Design review of a minibinder against an FKBP-type isomerase

The target is an FKBP-type peptidyl-prolyl cis-trans isomerase from Spirochaetales, and the binder is a minibinder of 63 residues.

Target sequence: GTGTKVQAGNTVSVNYKGMFLNGEVFDASDFHGGPFQFQAGAGRVIPGWDQMVLDMKKGEKRIAVLPPELAYGERGAGGVIPPNAFLVFEMELVAIK
Starting binder sequence: DERQRRFLRSLFERNGIADPDRQADAAMEAIRAYERSGGERRLPPLIARRAEGEEPEAVIVAQ

Modelled complex:
């Protein structure tokens, strides 16, 4: 990308689609009406997301395959994400604030 | 399994990832290695690199 690079502490907005390895979509920003906003590098999201955005520039799109320890680990998430799940994300960084 | 590889390969290709077969193979090898270890060993990071020309890339997380 050619845009401004994310720095820790920036508030970022991302479009995303989260999938299991079988291709089933478990979540997407579109389900929630638009981009998701969070503080980069603050541990407010799964570790894989913090790592990913800190290497991204505004306007960049990436596909990430996250091992469980950088997603929801052994615990999973409330019956949606099973224990020890690999997750696949499409992510687009639409804004840095 | 082969369904997982087909999914990743297709996903990489439709998103313009350079060499989607190589990237899918690399991802499947890392997943299989993780599964063989029973989740008790750290996998090597699945690192997707930006293709030349700033194409979208599959990003694999480092430790």
């Amino acid at each position: 990308g050619t845009g401004t690079k994310v720095q820790a502490g920036n508030t970022v907005s991302v479009n995303y689609k989260g999938m299991f390895l079988n291709g089933e979509v478990f979540d997407a920003s579109d389900f929630h009406g638009g981009p998701f906003q969070f503080q980069a590098g603050a541990g407010r999201v799964i570790p894989g997301w913090d790592q990913m955005v800190l290497d991204m520039k505004k306007g960049e799109k990436r596909i990430a395959v996250l091992p469980p320890e950088l997603a929801y680990g052994e615990r999973g998430a409330g019956g949606v994400i099973p224990p020890n799940a690999f997750l696949v994300f499409e992510m687009e960084l639409v804004a840095i604030k | 399994d082969e369904r997982q590889r087909r999914f990743l390969r297709s996903l990489f290709e439709r998103n313009g990832i350079a060499d989607p077969d190589r990237q899918a193979d690399a991802a499947m090898e890392a997943i299989r290695a993780y599964e063989r270890s029973g989740g008790e060993r750290r996998l090597p990071p699945l690192i997707a690199r930006r293709a030349e020309g700033e194409e979208p890339e599959a990003v694999i997380v480092a430790q």

Both the structures and the binding effects described here were computed, not measured.

The first variant, made from the starting binder, combined F7Q+E54N. F7, on the binder's first helix, packed against target M19, L21, G23 and V88, while E54, in a loop near the binder's end, touched target G1. Together the edits were expected to hurt badly, and the starting binder remained the working design. The model settled on no reliable placement, so there were no new contacts to read. A likely reason is that polar glutamine suits this largely apolar patch poorly, though E54N was not tested apart from it.

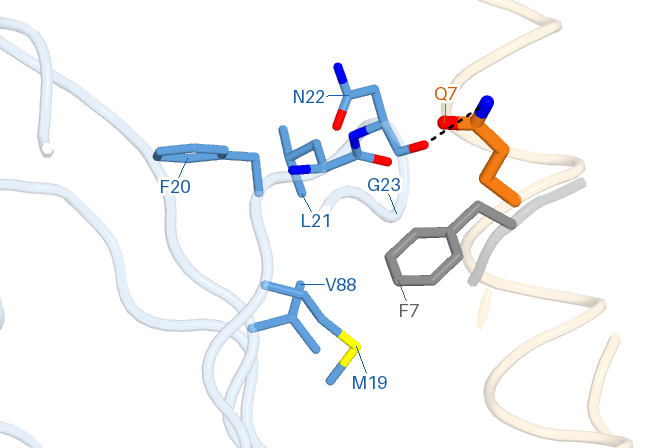
Close-up of F7Q, with the old side chain in gray, the new one in orange and target residues M19, F20, L21, N22, G23 and V88 in blue. Throughout, dashed lines are the polar contacts of just the one model drawn; the discussion ignores those that don't recur across predictions.

Next came I31F+R42E, again on the starting binder. I31, on the second helix, packed against target L21 and F86; R42, in the loop after that helix, had no lasting contact with the target. This pair, too, was expected to hurt badly, and it was dropped. No dependable pose emerged. Phenylalanine is bulkier than isoleucine and may have crowded the site, but R42E also reversed a charge, and the two effects cannot be separated.

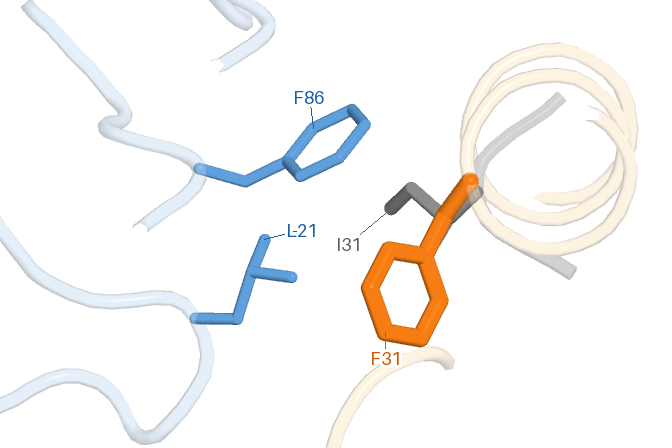
Close-up of I31F, with target residues L21 and F86.

E57Q+V59A changed two positions in the binder's C-terminal loop. E57 formed a salt bridge with target R62, and the backbone of V59 hydrogen-bonded to the backbone of target I63. The variant was expected to make little difference, so the working design stayed as it was. The pose shifted, neither new residue held a steady contact, and V61 lost its packing on target Q51 and L70. Glutamine carries no charge, which probably explains the missing salt bridge; evidently, the prediction did not lean heavily on these contacts.

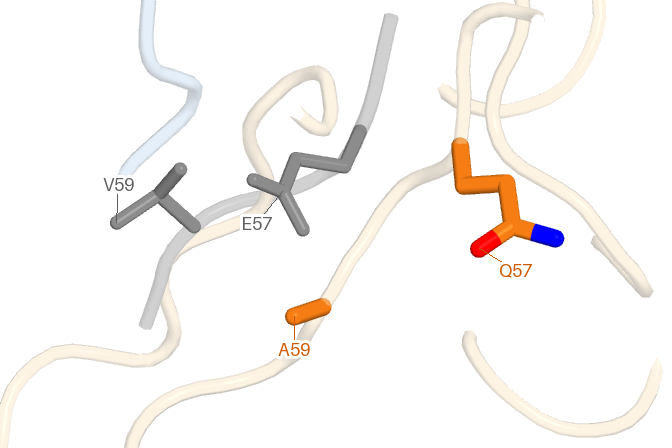
Close-up of V59A and E57Q, with the old binder laid onto the new pose and no target residue close enough to be drawn.

P44I+V61Y was tried on the same starting binder. P44, at the start of the binder's strand, made no steady contact, and V61, near the C-terminus, packed on target Q51 and L70. The variant was expected to help, and both edits were carried forward into a new working design. I44 now packed on target V65 and F86, and Y61 on target Q51 and M52. Larger apolar or aromatic surface probably contributed, though the gain cannot be assigned to either edit.

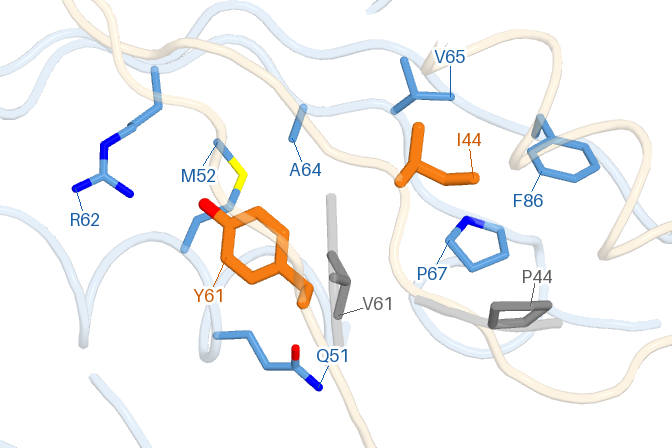
Close-up of V61Y and P44I, with target residues Q51, M52, R62, A64, V65, P67 and F86.

On that design, L46K+Y61F altered a strand residue that packed on target A64 and the newly placed tyrosine. Little change was expected, and neither edit was kept. The pose moved: K46 had no steady contact, while F61 turned up against target L66 and P67 instead of Q51 and M52. E57 gained packing on target R62 as V59 lost it. Phenylalanine keeps the aromatic ring and loses only the hydroxyl, which may be why the swap was tolerated.

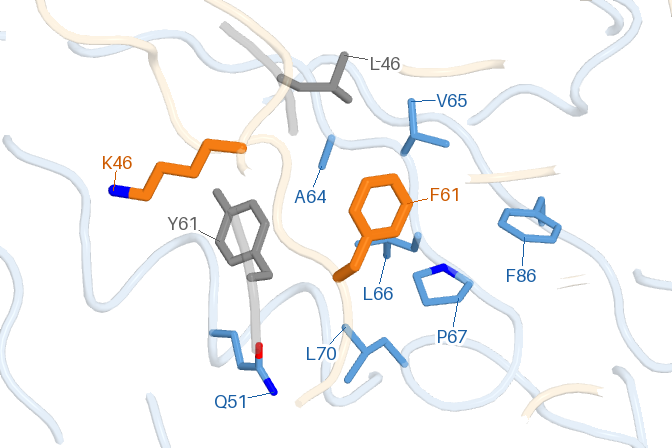
Close-up of Y61F and L46K, with target residues Q51, A64, V65, L66, P67, L70 and F86.

I44V was a single edit that shortened the isoleucine packed on target V65 and F86. It was expected to leave binding about where it was, and I44 stayed in the working design. V44 held no steady contact with the target. Valine is slightly smaller but equally apolar, so a modest effect is unsurprising; the result also suggests that this side chain's packing was not decisive by itself.

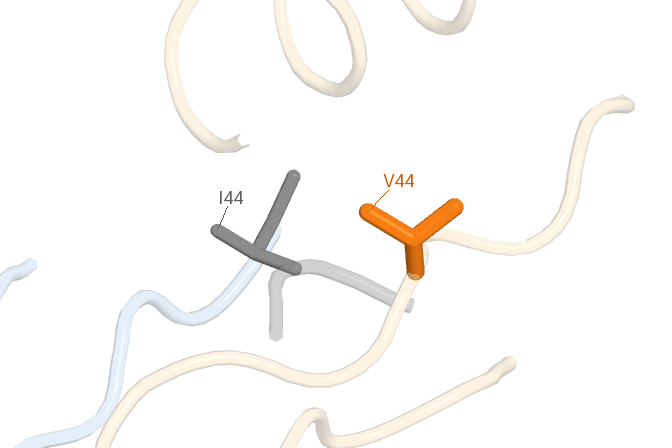
Close-up of I44V, with the old binder laid onto the new pose and no target residue close enough to be drawn.

F7L+I31V trimmed two apolar residues, one on each helix. F7 packed on target M19, L21, G23 and V88, and I31 on target L21, V65 and F86. The variant was expected to hurt badly and was set aside. L7 kept only target L21 and G23, V31 kept only F86, and V59 lost its packing on R62. Both replacements remained apolar but were smaller, so lost bulk is the likely reason. How much each contributed is unknown.

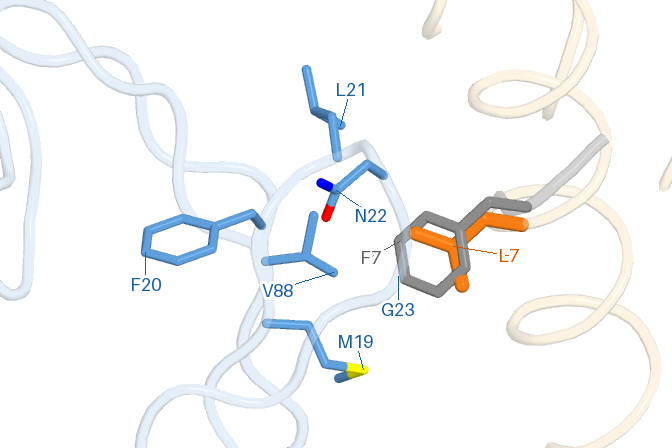
Close-up of F7L, with target residues M19, F20, L21, N22, G23 and V88.

With L46E+R50Q, a negative charge replaced the leucine that packed on target A64, and a neutral residue replaced an arginine that only grazed target K61. The prediction hardly moved, and the working design was unchanged. Neither new side chain held a steady contact, although the backbone of E57 gained a hydrogen bond with the backbone of target K61. As with L46K, a charged side chain at 46 was tolerated in company with another edit, which suggests that leucine's packing there matters little.

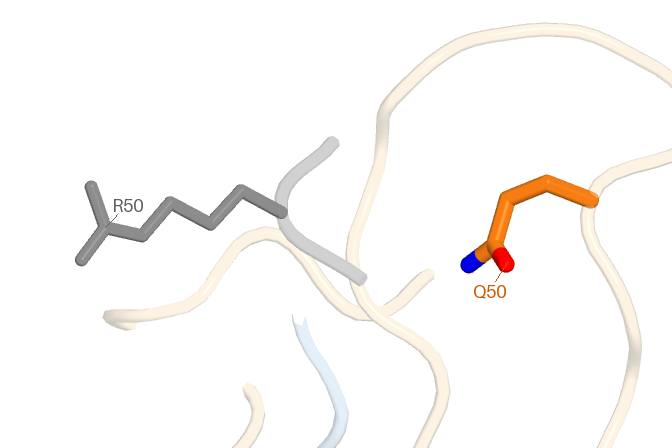
Close-up of R50Q, with the old binder laid onto the new pose and no target residue close enough to be drawn.

G39A+P45Q changed a loop glycine that brushed target E69 and a strand proline with no steady contact. The pair was expected to help, and both edits joined the working design. Q45 packed on target M52 and hydrogen-bonded to target R62, a contact that proline's side chain could not have made. The pose also shifted: Y34 gained a hydrogen bond to target N84 but lost packing on P67 and E69, R41 formed a salt bridge with E69, L43 packed on Q51, and V59 let go of R62. Q45 has the clearer link to new contacts, but G39A was never tested alone.

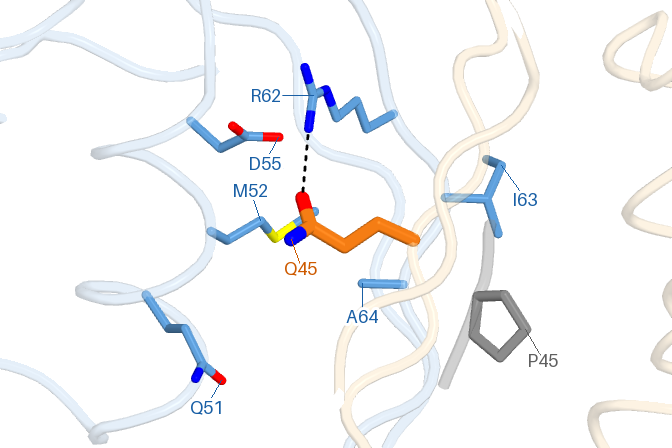
Close-up of P45Q, with the old binder laid onto the new pose and target residues Q51, M52, D55, R62, I63 and A64.

F7Y, a single edit, added a hydroxyl to the aromatic ring that packed on target M19, L21, G23 and V88. It was expected to be roughly neutral, so F7 was retained. Y7 kept target L21 and G23 but not M19 or V88. Nearby, L8 lost V88, L11 lost M19, and E54 lost G1. Tyrosine preserves the large ring, which may have offset those losses.

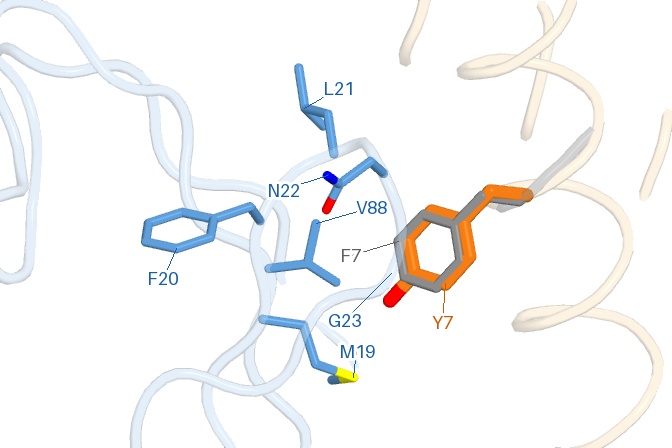
Close-up of F7Y, with target residues M19, F20, L21, N22, G23 and V88.

Q4N+N15K came next, both on the first helix. Q4 packed on target L21; N15 hydrogen-bonded to target K61 and packed on I63. The variant was expected to hurt, and the working design was kept. N4 still packed on L21, while K15 packed on I63 and E90 and formed a salt bridge with E90. In the shifted pose, F7 gained N22 and Y34 gained P67, but L11 lost M19, Y34 lost its hydrogen bond to N84, and Q45 lost M52. A positive charge at 15 suits E90 but not neighboring K61, which may have limited its value; the shorter N4 may also have played a part.

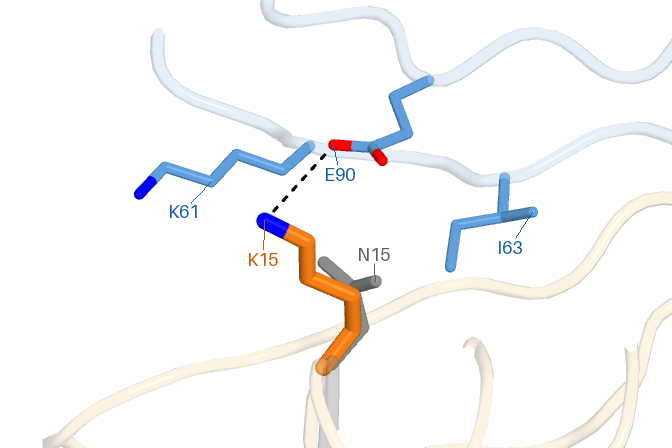
Close-up of N15K, with target residues K61, I63 and E90.

I47D+A51L affected the strand and the loop that follows it. I47 packed on target R62, and A51 on target K57. Despite an apparently attractive charge pairing, the variant was expected to hurt and was not adopted. D47 did form a salt bridge with R62, but Q45 lost its hydrogen bond to that same residue, Y34 lost its bond to N84, A48 lost packing on K61, and L51 had no steady contact. I31 gained V65 and Y34 gained P67. The new salt bridge probably did not repay the losses around it.

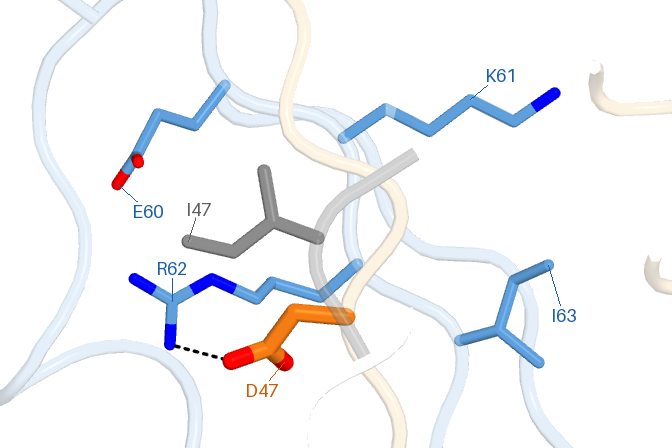
Close-up of I47D, with target residues E60, K61, R62 and I63.

Q23A, a lone edit on the second helix, replaced a residue that had no steady contact with the target. It was expected to help, and A23 was carried forward. The alanine did not touch the target either, and E54 lost its packing on G1. The contacts therefore do not explain the gain.

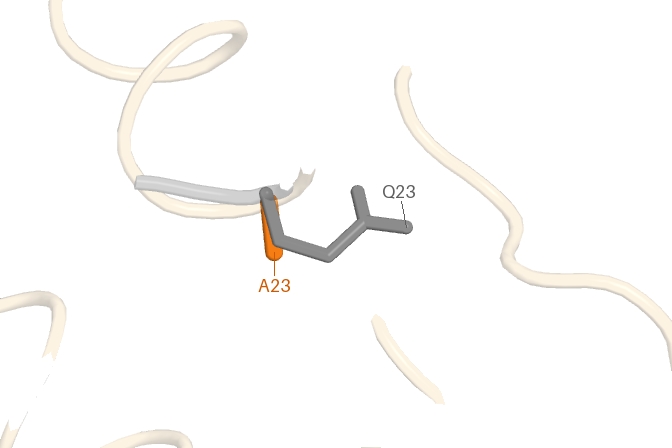
Close-up of Q23A, with no target residue close enough to be drawn.

L8R+F12L altered two apolar residues on the first helix. L8 packed on target L21 and V88, and F12 on target I63. The combination was expected to hurt badly, leaving the working design in place. The binder could not be placed with confidence. Arginine's charge is a plausible mismatch for L21 and V88, and leucine offers less bulk than phenylalanine, but the two edits were not separated.

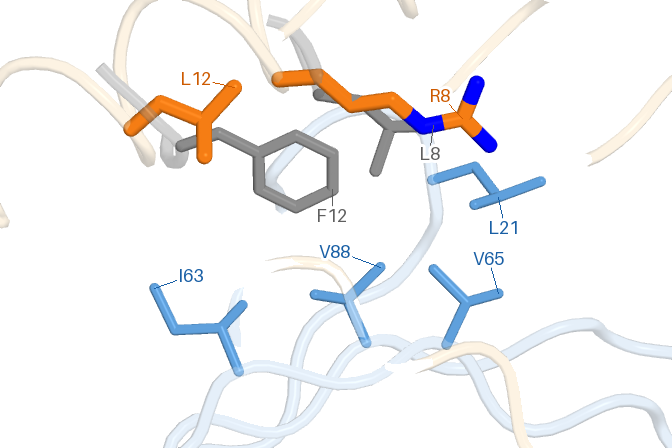
Close-up of L8R and F12L, with target residues L21, I63, V65 and V88.

N15E+E52Y returned to the residue that hydrogen-bonded to target K61 and packed on I63, and also changed a loop glutamate that grazed target T2. A large loss was expected, and both edits were dropped. E15 formed a salt bridge with K61 and packed on I63 and E90, but its charge matched that of E90; Y52 packed on G3. Alongside N15K, this suggests that either charge at 15 satisfies one target neighbor and not the other, although both variants carried a second edit.

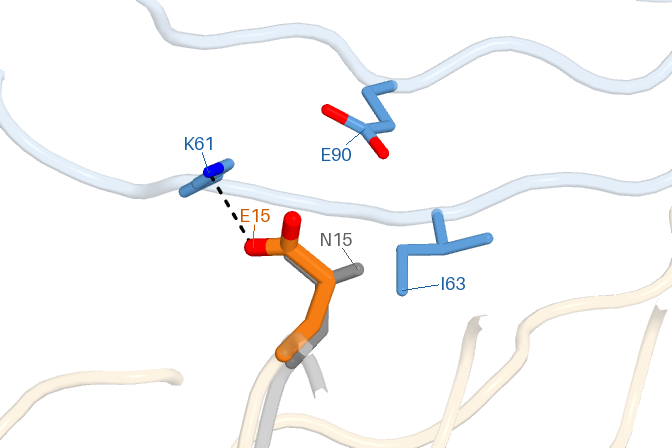
Close-up of N15E, with target residues K61, I63 and E90.

R42L, made alone, replaced a loop arginine in marginal contact with target V65 and P67. It was expected to hurt, so R42 remained. L42 kept the same marginal contacts. N15 gained a hydrogen bond to E90, and Y34 exchanged its bond to N84 for one to E69, along with packing there. These contacts do not clearly account for the loss, though removing the positive charge may have mattered.

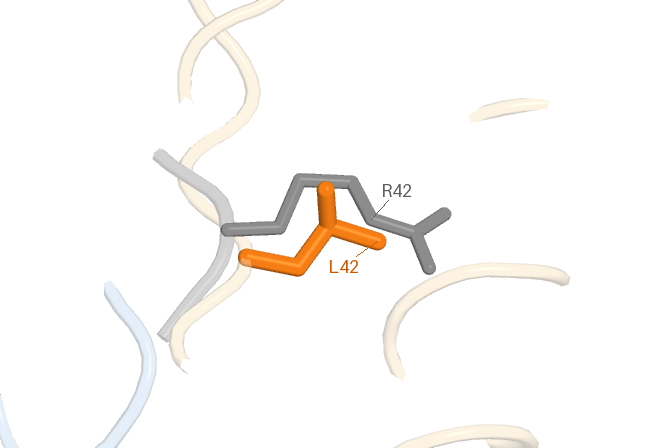
Close-up of R42L, with no target residue close enough to be drawn.

A48E+A51H enlarged two alanines. A48 packed on target K61 and I63, its backbone hydrogen-bonding to the backbone of K61, and A51 packed on K57. The variant was expected to hurt badly and was rejected. E48 kept the backbone bond but not the packing, and H51 had no steady contact. R49 lost its own backbone bond to K61 and its packing there, L43 lost Q51, and N15 gained a hydrogen bond to E90. Glutamate's size and charge probably fit poorly where a small alanine had packed, but A51H may share the blame.

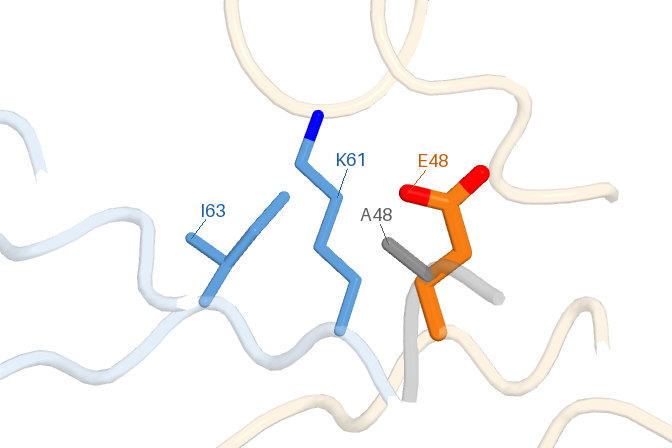
Close-up of A48E, with target residues K61 and I63.

I44W+L46D changed two strand residues whose backbones hydrogen-bonded to the target's, I44 to V65 and L46 to I63; I44 also packed on V65. The variant was expected to hurt badly, and the working design stood. The binder settled in a different pose, and neither new residue kept a steady contact. Tryptophan's bulk may have been hard to fit, but aspartate's effect was not isolated.

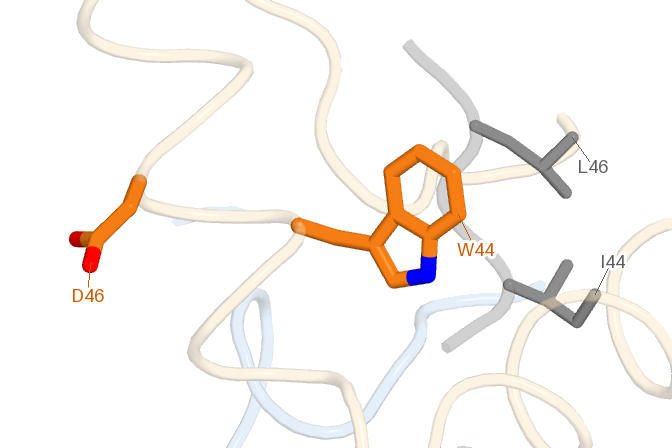
Close-up of I44W and L46D, with the old binder laid onto the new pose and no target residue close enough to be drawn.

The best design overall was therefore the one that carried Q23A, together with P44I, V61Y, G39A and P45Q. It was expected to bind far better than the starting binder.

Best design sequence: DERQRRFLRSLFERNGIADPDRAADAAMEAIRAYERSGAERRLIQLIARRAEGEEPEAVIYAQ

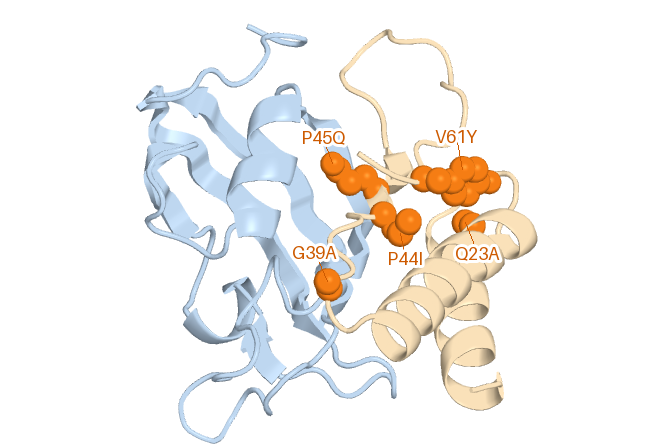
The whole complex of the best design, with the target in pale blue, the binder in pale orange and the side chains that differ from the start as orange spheres.

For this target, the predictions favor an apolar first helix. F7, L8, L11 and F12 met target M19, L21, I63 and V88. Position 7 seems to want a large aromatic ring: tyrosine was tolerated, whereas glutamine and leucine appeared only in variants expected to do badly. On the second helix, I31 packed on L21 and F86; both a larger and a smaller replacement accompanied large predicted losses, always with another edit present.

Position 15 appears best left neutral and polar, between target K61 and E90. Along the strand, backbone hydrogen bonds from I44, L46 and A48 paired the binder with V65, I63 and K61. There, the predictions favor a modest apolar residue at 44, a polar glutamine at 45 that can reach R62, and small alanine at 48. Position 46 tolerated lysine and glutamate, so its side chain seems less critical. R49, which was never varied, formed a salt bridge with E92 and looks worth keeping, as does R42, although its benefit is not explained by contacts.

The predictions advise against putting polar or charged groups on the helix's apolar face, against adding bulk where the strand lies close to the target, and against judging an edit by one new salt bridge. I47D gained one and was still expected to hurt, while Q23A touched nothing and was expected to help.